# Editing a nanobody against Fe-S-oxidoreductase

The target, Fe-S-oxidoreductase (possibly a single domain of it): MPPINFKKFKAEFEQKRQSYRSYITKLENNIPRGIDNITAETDKEVWKEIDCLSCANCCKKMTPTFTSQDIKRIASHLRVSPKAFKEKWLKQEKGETDWVNVSQPCQFLDLKTNMCTIYEVRPADCAGFPHLAKKKAVDYLHIHKQNIEYCPATLKFVELLKERVKV

The starting nanobody, numbered sequentially along the chain: DVQLVESGGGLVQPGGSLRLSCAASESFLDPPFNAWYRQGPGEQRELVAVIFKSGKTNYADSVKGRFTISRDNAKNMVYLLMSNLRPEDTAVYYCNRAGENPWGQGTQVTVSS

Predicted structure:
């Protein structure tokens, strides 16, 4: 399977962004019966064409959140204390409970190899991304509307969903 | 610092096998991963196989069931066993790991009848 062509992906997003985001908005306002089954089947179709291990675009463009459990697990993997891990690698905005990456691109992305250096212990937010097959698909439609800008899998997902579910 | 040297490439017929080797010039015994990449003529370099610190592996769909990545920590070696080779596997193969080390020269694999 060839690597993702990001120039082509970005051009495709720019061409389709208004149409796809409008489609999702209409879908949010009138959820068809059986949508969860349709999204589950559509998710399976997406992964026949997309390989996320080699993509890393979310690591370059997004800031995942780190839970306390993520921090504990990752800090243990790196053989540092959770406090030292947070101080060096994460930030927390005043009044926010979420810890996020200190930098963009993600500090754990090795740009030379395009690989996450903590892949095996990566945050739950990263491991589940882009969340296409979640139960109660309605709760994730707004996330998909945003993610078509950054995620080839999400863009393909919306393309297929639009063919299968008319609004 | 650490330099990675690929070897074991060559000319083979379709269906043939090769074992590639990746030697490190200095010991870095515990990188978060070791990986093989390949680059065909006029193509972008693509990930082929990865072995993580835990020993878990992942493969590109195009090579699953045909290629096996492994490592020998005592020798600072990483291997790629390639079997049932196809013409589309023709490429320069590179190994790498996280860190400051540069890409090596790679080793050419050519599969043609």

All structures and binding outcomes here were computed, not measured.

## Round 1: K53F

Lys53, in the binder's CDR2, sat near the like charge of the target's Arg79. With phenylalanine there, the nanobody was predicted to bind much more weakly. The variant could not be placed reliably on the target. Any relief from repulsion may have been outweighed by putting a hydrophobic ring in polar surroundings.

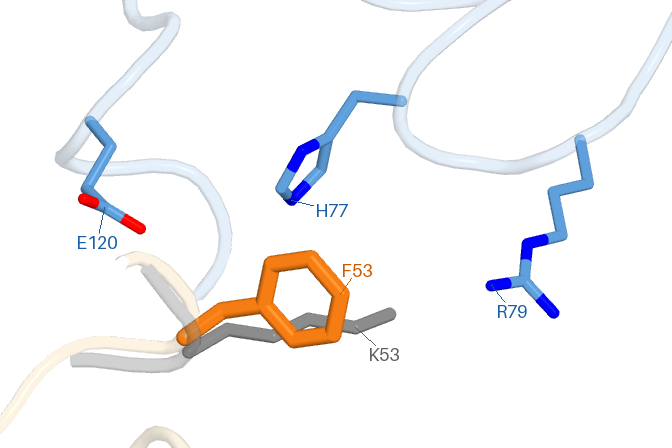
K53F overlaid on the earlier pose near His77, Arg79 and Glu120, with the old side chain gray, the new one orange and target residues blue. Only one of the repeated predictions is pictured each time, with dashes for its possible hydrogen bonds; a bond that most other predictions lack is treated as absent in the text.

## Round 2: P31A

The binder's Pro31, in CDR1, had no consistent contact with the target. Predicted affinity was far lower with alanine, and the binding mode became uncertain. No lost contact accounted for this, though the starting loop may have relied on proline's rigidity.

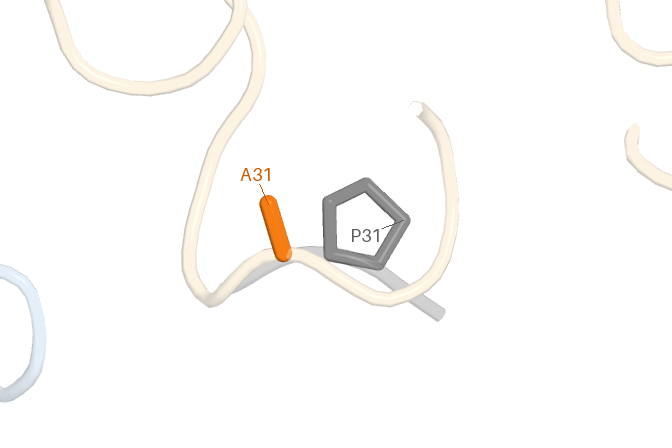
P31A overlaid on the earlier pose, with no target residue close enough to draw.

## Round 3: F33Y

This edit added a hydroxyl to CDR1's Phe33, which lay against the target's Thr113 and Met115. The variant was predicted to bind more weakly.

Tyr33 hydrogen-bonded to the target's Asp110 and Thr113 and packed against Met115 and Thr117. However, the binder's Pro32 left Thr117, and its Ser54 lost a backbone hydrogen bond to Glu120. In this setting, accommodating the hydroxyl may have cost more than the new bonds returned.

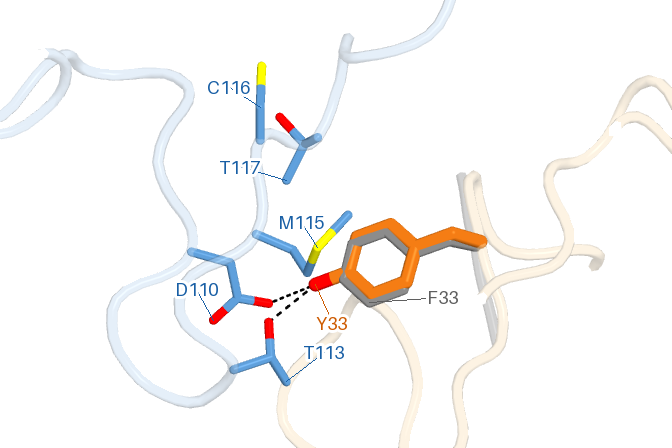
F33Y beside the target's Asp110, Thr113, Met115, Cys116 and Thr117.

## Round 4: P32S, F33Y, N58K and E100H

In the working design, Pro32 rested on the target's Thr117, Phe33 on Thr113 and Met115, and CDR2's Asn58 on Leu53. Glu100 in CDR3 only grazed the target's Lys112. Together, the edits gave a much lower predicted affinity. No dependable pose emerged, and the loss could not be assigned to any one edit.

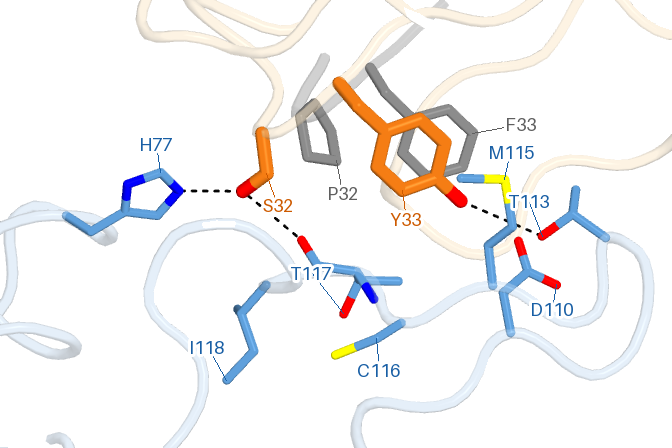
F33Y and P32S near the target's Asp110, Thr113, Met115 and Thr117.

## Round 5: F52H

Phe52 of CDR2 packed against the target's Met115, Tyr119 and Glu120. The histidine variant was predicted to bind far more weakly and had no well-defined placement. A smaller, more polar ring probably covered the methionine and tyrosine less well.

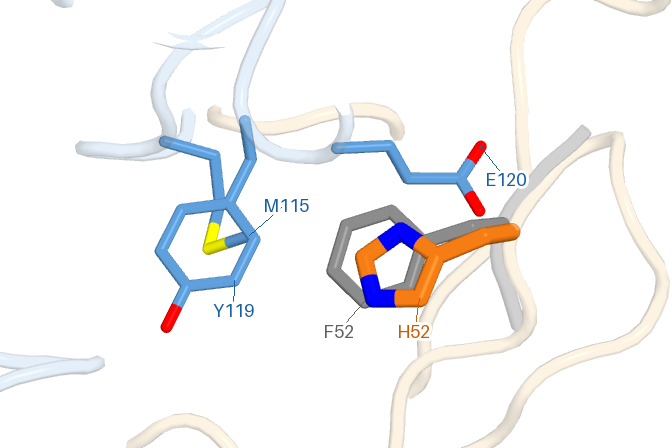
F52H overlaid on the earlier pose beside the target's Met115, Tyr119 and Glu120.

## Round 6: N101T

Asn101 in CDR3 hydrogen-bonded through its backbone to the target's Lys112. Threonine left predicted affinity about the same, and the edit was not kept. The bond persisted, presumably because it did not depend on the side chain.

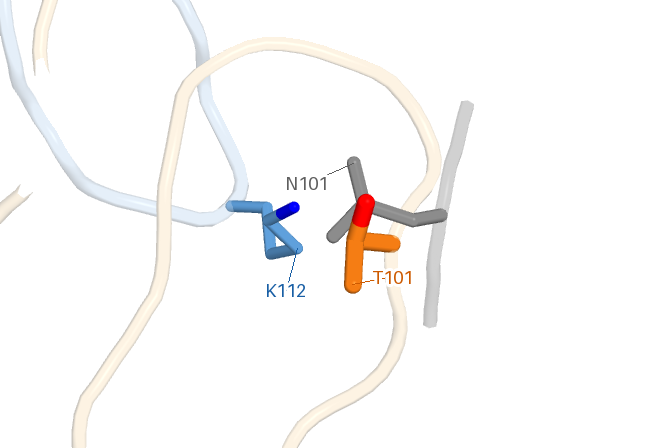
N101T next to the target's Lys112.

## Round 7: D30E

This edit lengthened CDR1's Asp30, which had no lasting contact with the target. Predicted affinity was much lower, and the pose was unresolved. The contacts offered no explanation, although the shorter acid may have helped shape the loop.

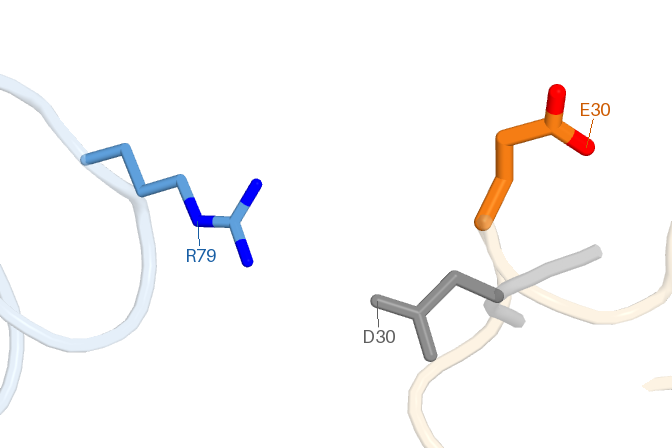
D30E overlaid on the earlier pose near the target's Arg79.

## Round 8: K53Y

The binder's Lys53, close to the target's positively charged Arg79, was exchanged for tyrosine. The result was predicted to bind much more weakly, with no trustworthy pose. As phenylalanine had fared similarly, the site seemed to suit a flexible lysine better than an aromatic ring, with or without a hydroxyl.

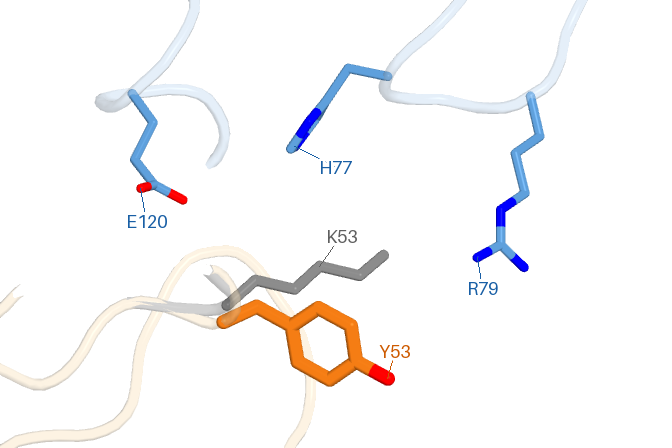
K53Y overlaid on the earlier pose near the target's His77, Arg79 and Glu120.

## Round 9: F33W

Tryptophan replaced the binder's Phe33, which packed against the target's Thr113 and Met115. Predicted affinity came out far lower, and the complex could not be modelled with confidence. The fused rings may have been too bulky for this part of the interface.

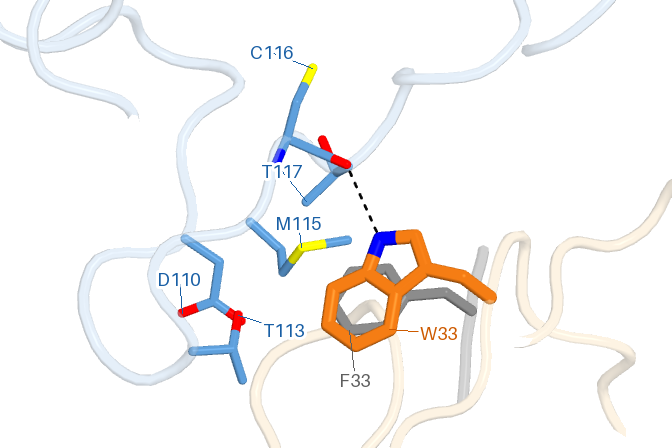
F33W beside the target's Asp110, Thr113, Met115, Cys116 and Thr117.

## Round 10: F52Y, N58H, R97N and A98S

In CDR2, Phe52 contacted the target's Met115, Tyr119 and Glu120, and Asn58 contacted Leu53. In CDR3, the backbone of Arg97 bonded to the target's Lys112, while Ala98 brushed Asp110, Lys112 and Thr117. The combination was predicted to bind about as tightly as the working design and was set aside.

Tyr52, His58 and Asn97 kept their predecessors' contacts, Ser98 remained marginal, and the binder's Val50 reached the target's Met115. The substitutions probably preserved the main interactions, though opposing effects could have cancelled.

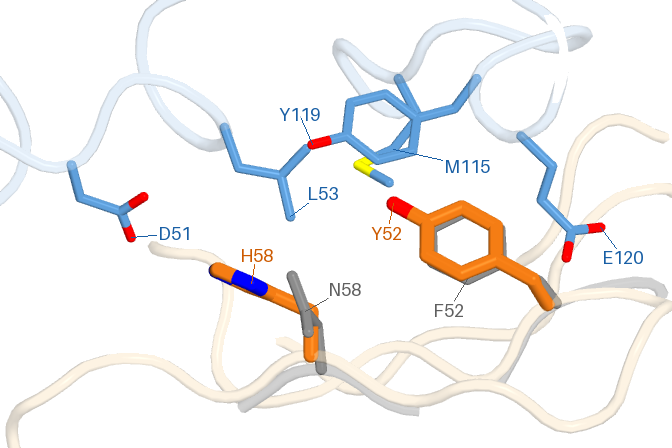
F52Y and N58H near the target's Asp51, Leu53, Met115, Tyr119 and Glu120.

## Round 11: F33I, N58L, N96H and E100V

The binder's Phe33 lay on the target's Thr113 and Met115, and its Asn58 on Leu53. In CDR3, Asn96 hydrogen-bonded to Lys112 and packed against both it and Thr113, while Glu100 made only glancing contact with that lysine.

This set was predicted to bind far more weakly, and its position on the target was uncertain. Losing the ring at 33 or the amide at 96 could have mattered, but neither edit was tested alone.

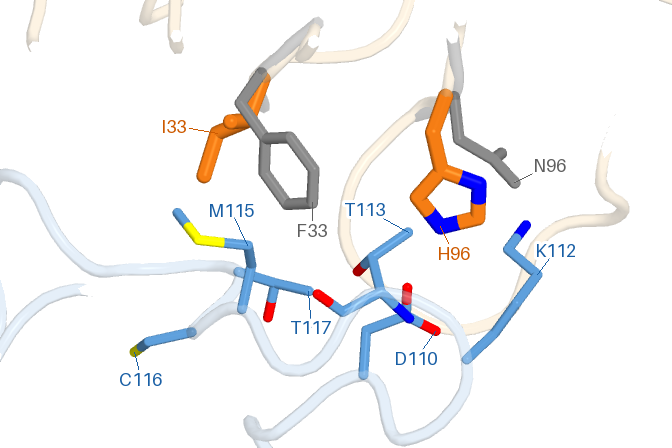
F33I and N96H overlaid on the earlier pose near the target's Asp110, Lys112, Thr113 and Met115.

## Round 12: G99Y

Gly99 in CDR3 made a backbone hydrogen bond to the target's Lys112. With tyrosine, predicted affinity was much lower and no reliable pose was found. Glycine can adopt backbone angles that other residues disfavor, and the loop may have needed these to meet the lysine.

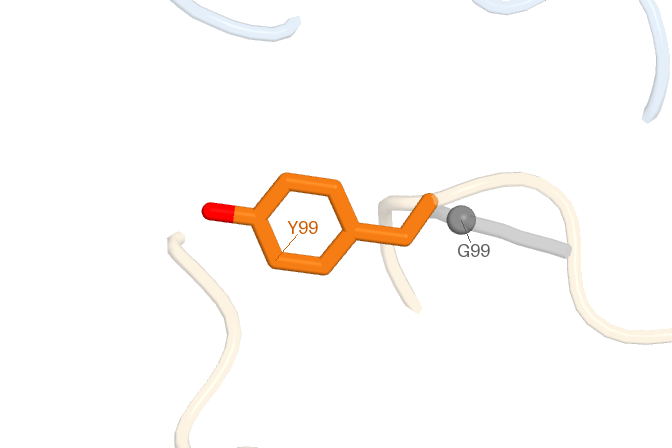
G99Y overlaid on the earlier pose, with no target residue close enough to draw.

## Round 13: A98P

Ala98 in CDR3 lay just within reach of the target's Asp110, Lys112 and Thr117. The proline variant was predicted to bind more tightly and became the working design.

Pro98 packed against the target's Thr117, and the binder's Leu47 and Val50 both gained contact with Met115. The ring probably filled space that alanine had left open, and it may also have stiffened CDR3 in a suitable shape.

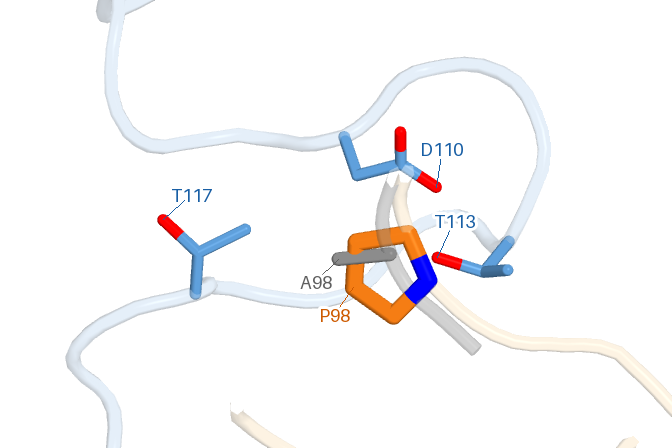
A98P beside the target's Asp110, Thr113 and Thr117.

## Round 14: P32H, V50L, F52Y and S54Q

The binder's Pro32 touched the target's Thr117. In CDR2, Val50 packed against Met115, Phe52 against Met115, Tyr119 and Glu120, and Ser54 hydrogen-bonded to Glu120. Changing them together made predicted affinity far lower and left the pose in doubt.

Every replacement was larger, so crowding was a plausible cause. Tyr52 had been tolerated in round 10, which cast more suspicion on the other edits without singling one out.

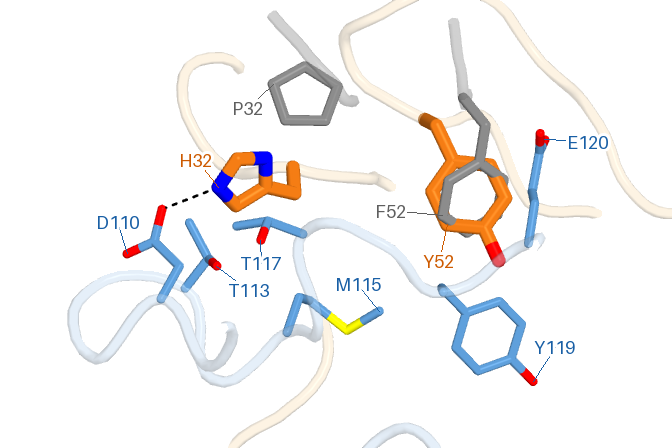
F52Y and P32H near the target's Met115, Thr117, Tyr119 and Glu120.

## Round 15: N58L

Asn58 in CDR2 held its polar amide against the target's Leu53. Predicted affinity was higher with leucine, and the edit joined A98P in the working design.

Leu58 packed against the target's Tyr119 as well as Leu53, and a nonpolar side chain likely suited these neighbors better. The binder's framework Asp61 also gained a backbone hydrogen bond to the target's Asp51, although this brought like charges together. The result suggested that N58L had not driven the loss in round 11.

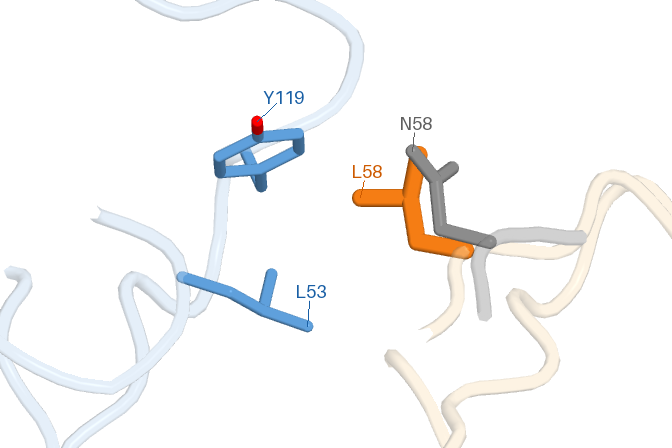
N58L beside the target's Leu53 and Tyr119.

## Round 16: P31A, F33Y, N34V and N101T

In CDR1, Pro31 and Asn34 had no regular target contact, while Phe33 packed against the target's Thr113 and Met115. CDR3's Asn101 bonded to Lys112 through its backbone. The combined variant was predicted to bind more tightly, and all four edits were carried forward.

Tyr33 hydrogen-bonded to the target's Thr113 and the backbone of Met115, and packed against both residues and Thr117. Ala31 and Val34 made no sustained contact, Thr101 kept the backbone bond, and the binder's Gly99 gained one to the target's Asp110.

P31A and F33Y had each lowered predicted affinity in the starting design. Val34, the earlier Pro98 and Leu58, or the pairing itself may have let CDR1 sit differently, but no single edit could be credited.

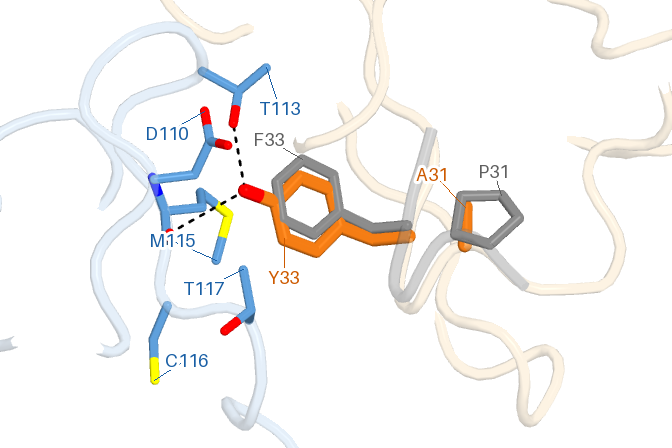
F33Y and P31A with the target's Asp110, Thr113, Met115, Cys116 and Thr117.

## Round 17: F52W

This edit enlarged the binder's Phe52, which rested on the target's Met115, Tyr119 and Glu120. The variant was predicted to bind much more weakly.

Trp52 touched the same residues, but the binder's Asp61 lost its packing, backbone hydrogen bond and charge repulsion with the target's Asp51. The larger ring may have shifted the nanobody, though these changes hardly explained so large a drop.

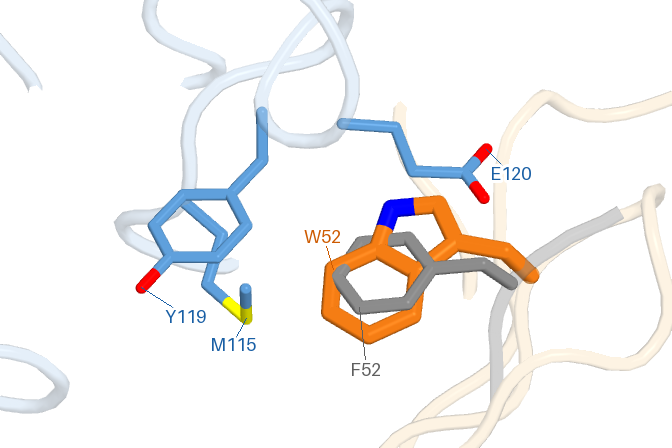
F52W beside the target's Met115, Tyr119 and Glu120.

## Round 18: T101V

Valine replaced CDR3's Thr101, whose backbone bonded to the target's Lys112. Predicted affinity was essentially unchanged, so threonine stayed. The bond survived again, suggesting that the side chain mattered little among those tried.

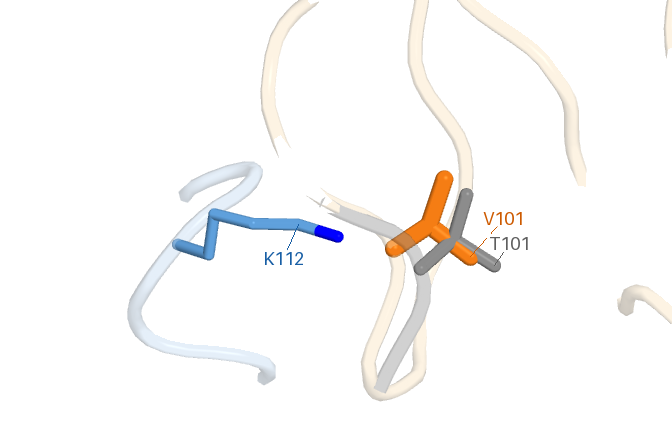
T101V next to the target's Lys112.

## The final design

The best design overall came from round 16: DVQLVESGGGLVQPGGSLRLSCAASESFLDAPYVAWYRQGPGEQRELVAVIFKSGKTLYADSVKGRFTISRDNAKNMVYLLMSNLRPEDTAVYYCNRPGETPWGQGTQVTVSS

It carried P31A, F33Y, N34V, N58L, A98P and N101T. It was predicted to bind far more tightly than the starting nanobody, with a confidently modelled interface.

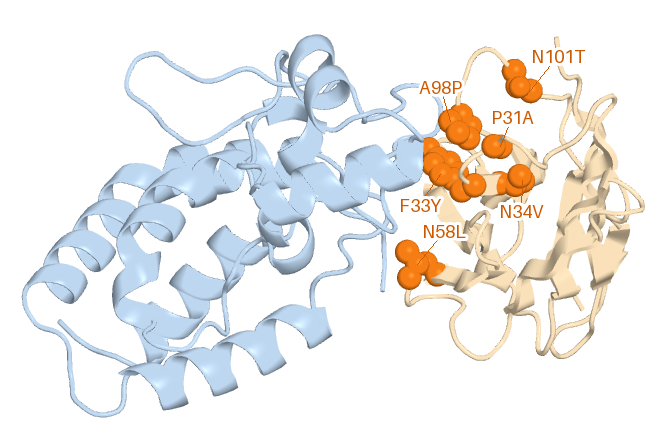
The final complex, with the target pale blue, the binder pale orange and side chains that differ from the start as orange spheres.

## What the predictions favored against this target

The modelled site consisted mostly of target loops, especially the stretch from Asp110 to Glu120. The predictions favored close-fitting nonpolar side chains around the target's Met115, Tyr119 and Leu53, supplied by the binder's Leu47, Val50, Phe52 and Leu58. Position 52 suited a six-membered aromatic ring: tyrosine was tolerated within a group of edits, whereas histidine and tryptophan were strongly disfavored. Position 33 also suited such a ring, with tyrosine appearing in an improved design only alongside other changes.

The target's Lys112 was held by the binder's Asn96, Trp103 and the CDR3 backbone at 97, 99 and 101. Loop shape appeared important here, favoring proline at 98 and glycine at 99, while 101 accepted asparagine, threonine or valine. The binder's Pro32 and Pro98 covered the target's Thr117, and its Tyr37 and Ser54 hydrogen-bonded to the Thr113 backbone and Glu120, respectively.

The predictions argued against tryptophan at binder position 33, aromatic rings at 53, tyrosine at 99 and glutamate at 30. They favored modest edits that improved packing while preserving the backbone hydrogen bonds to the target's Lys112.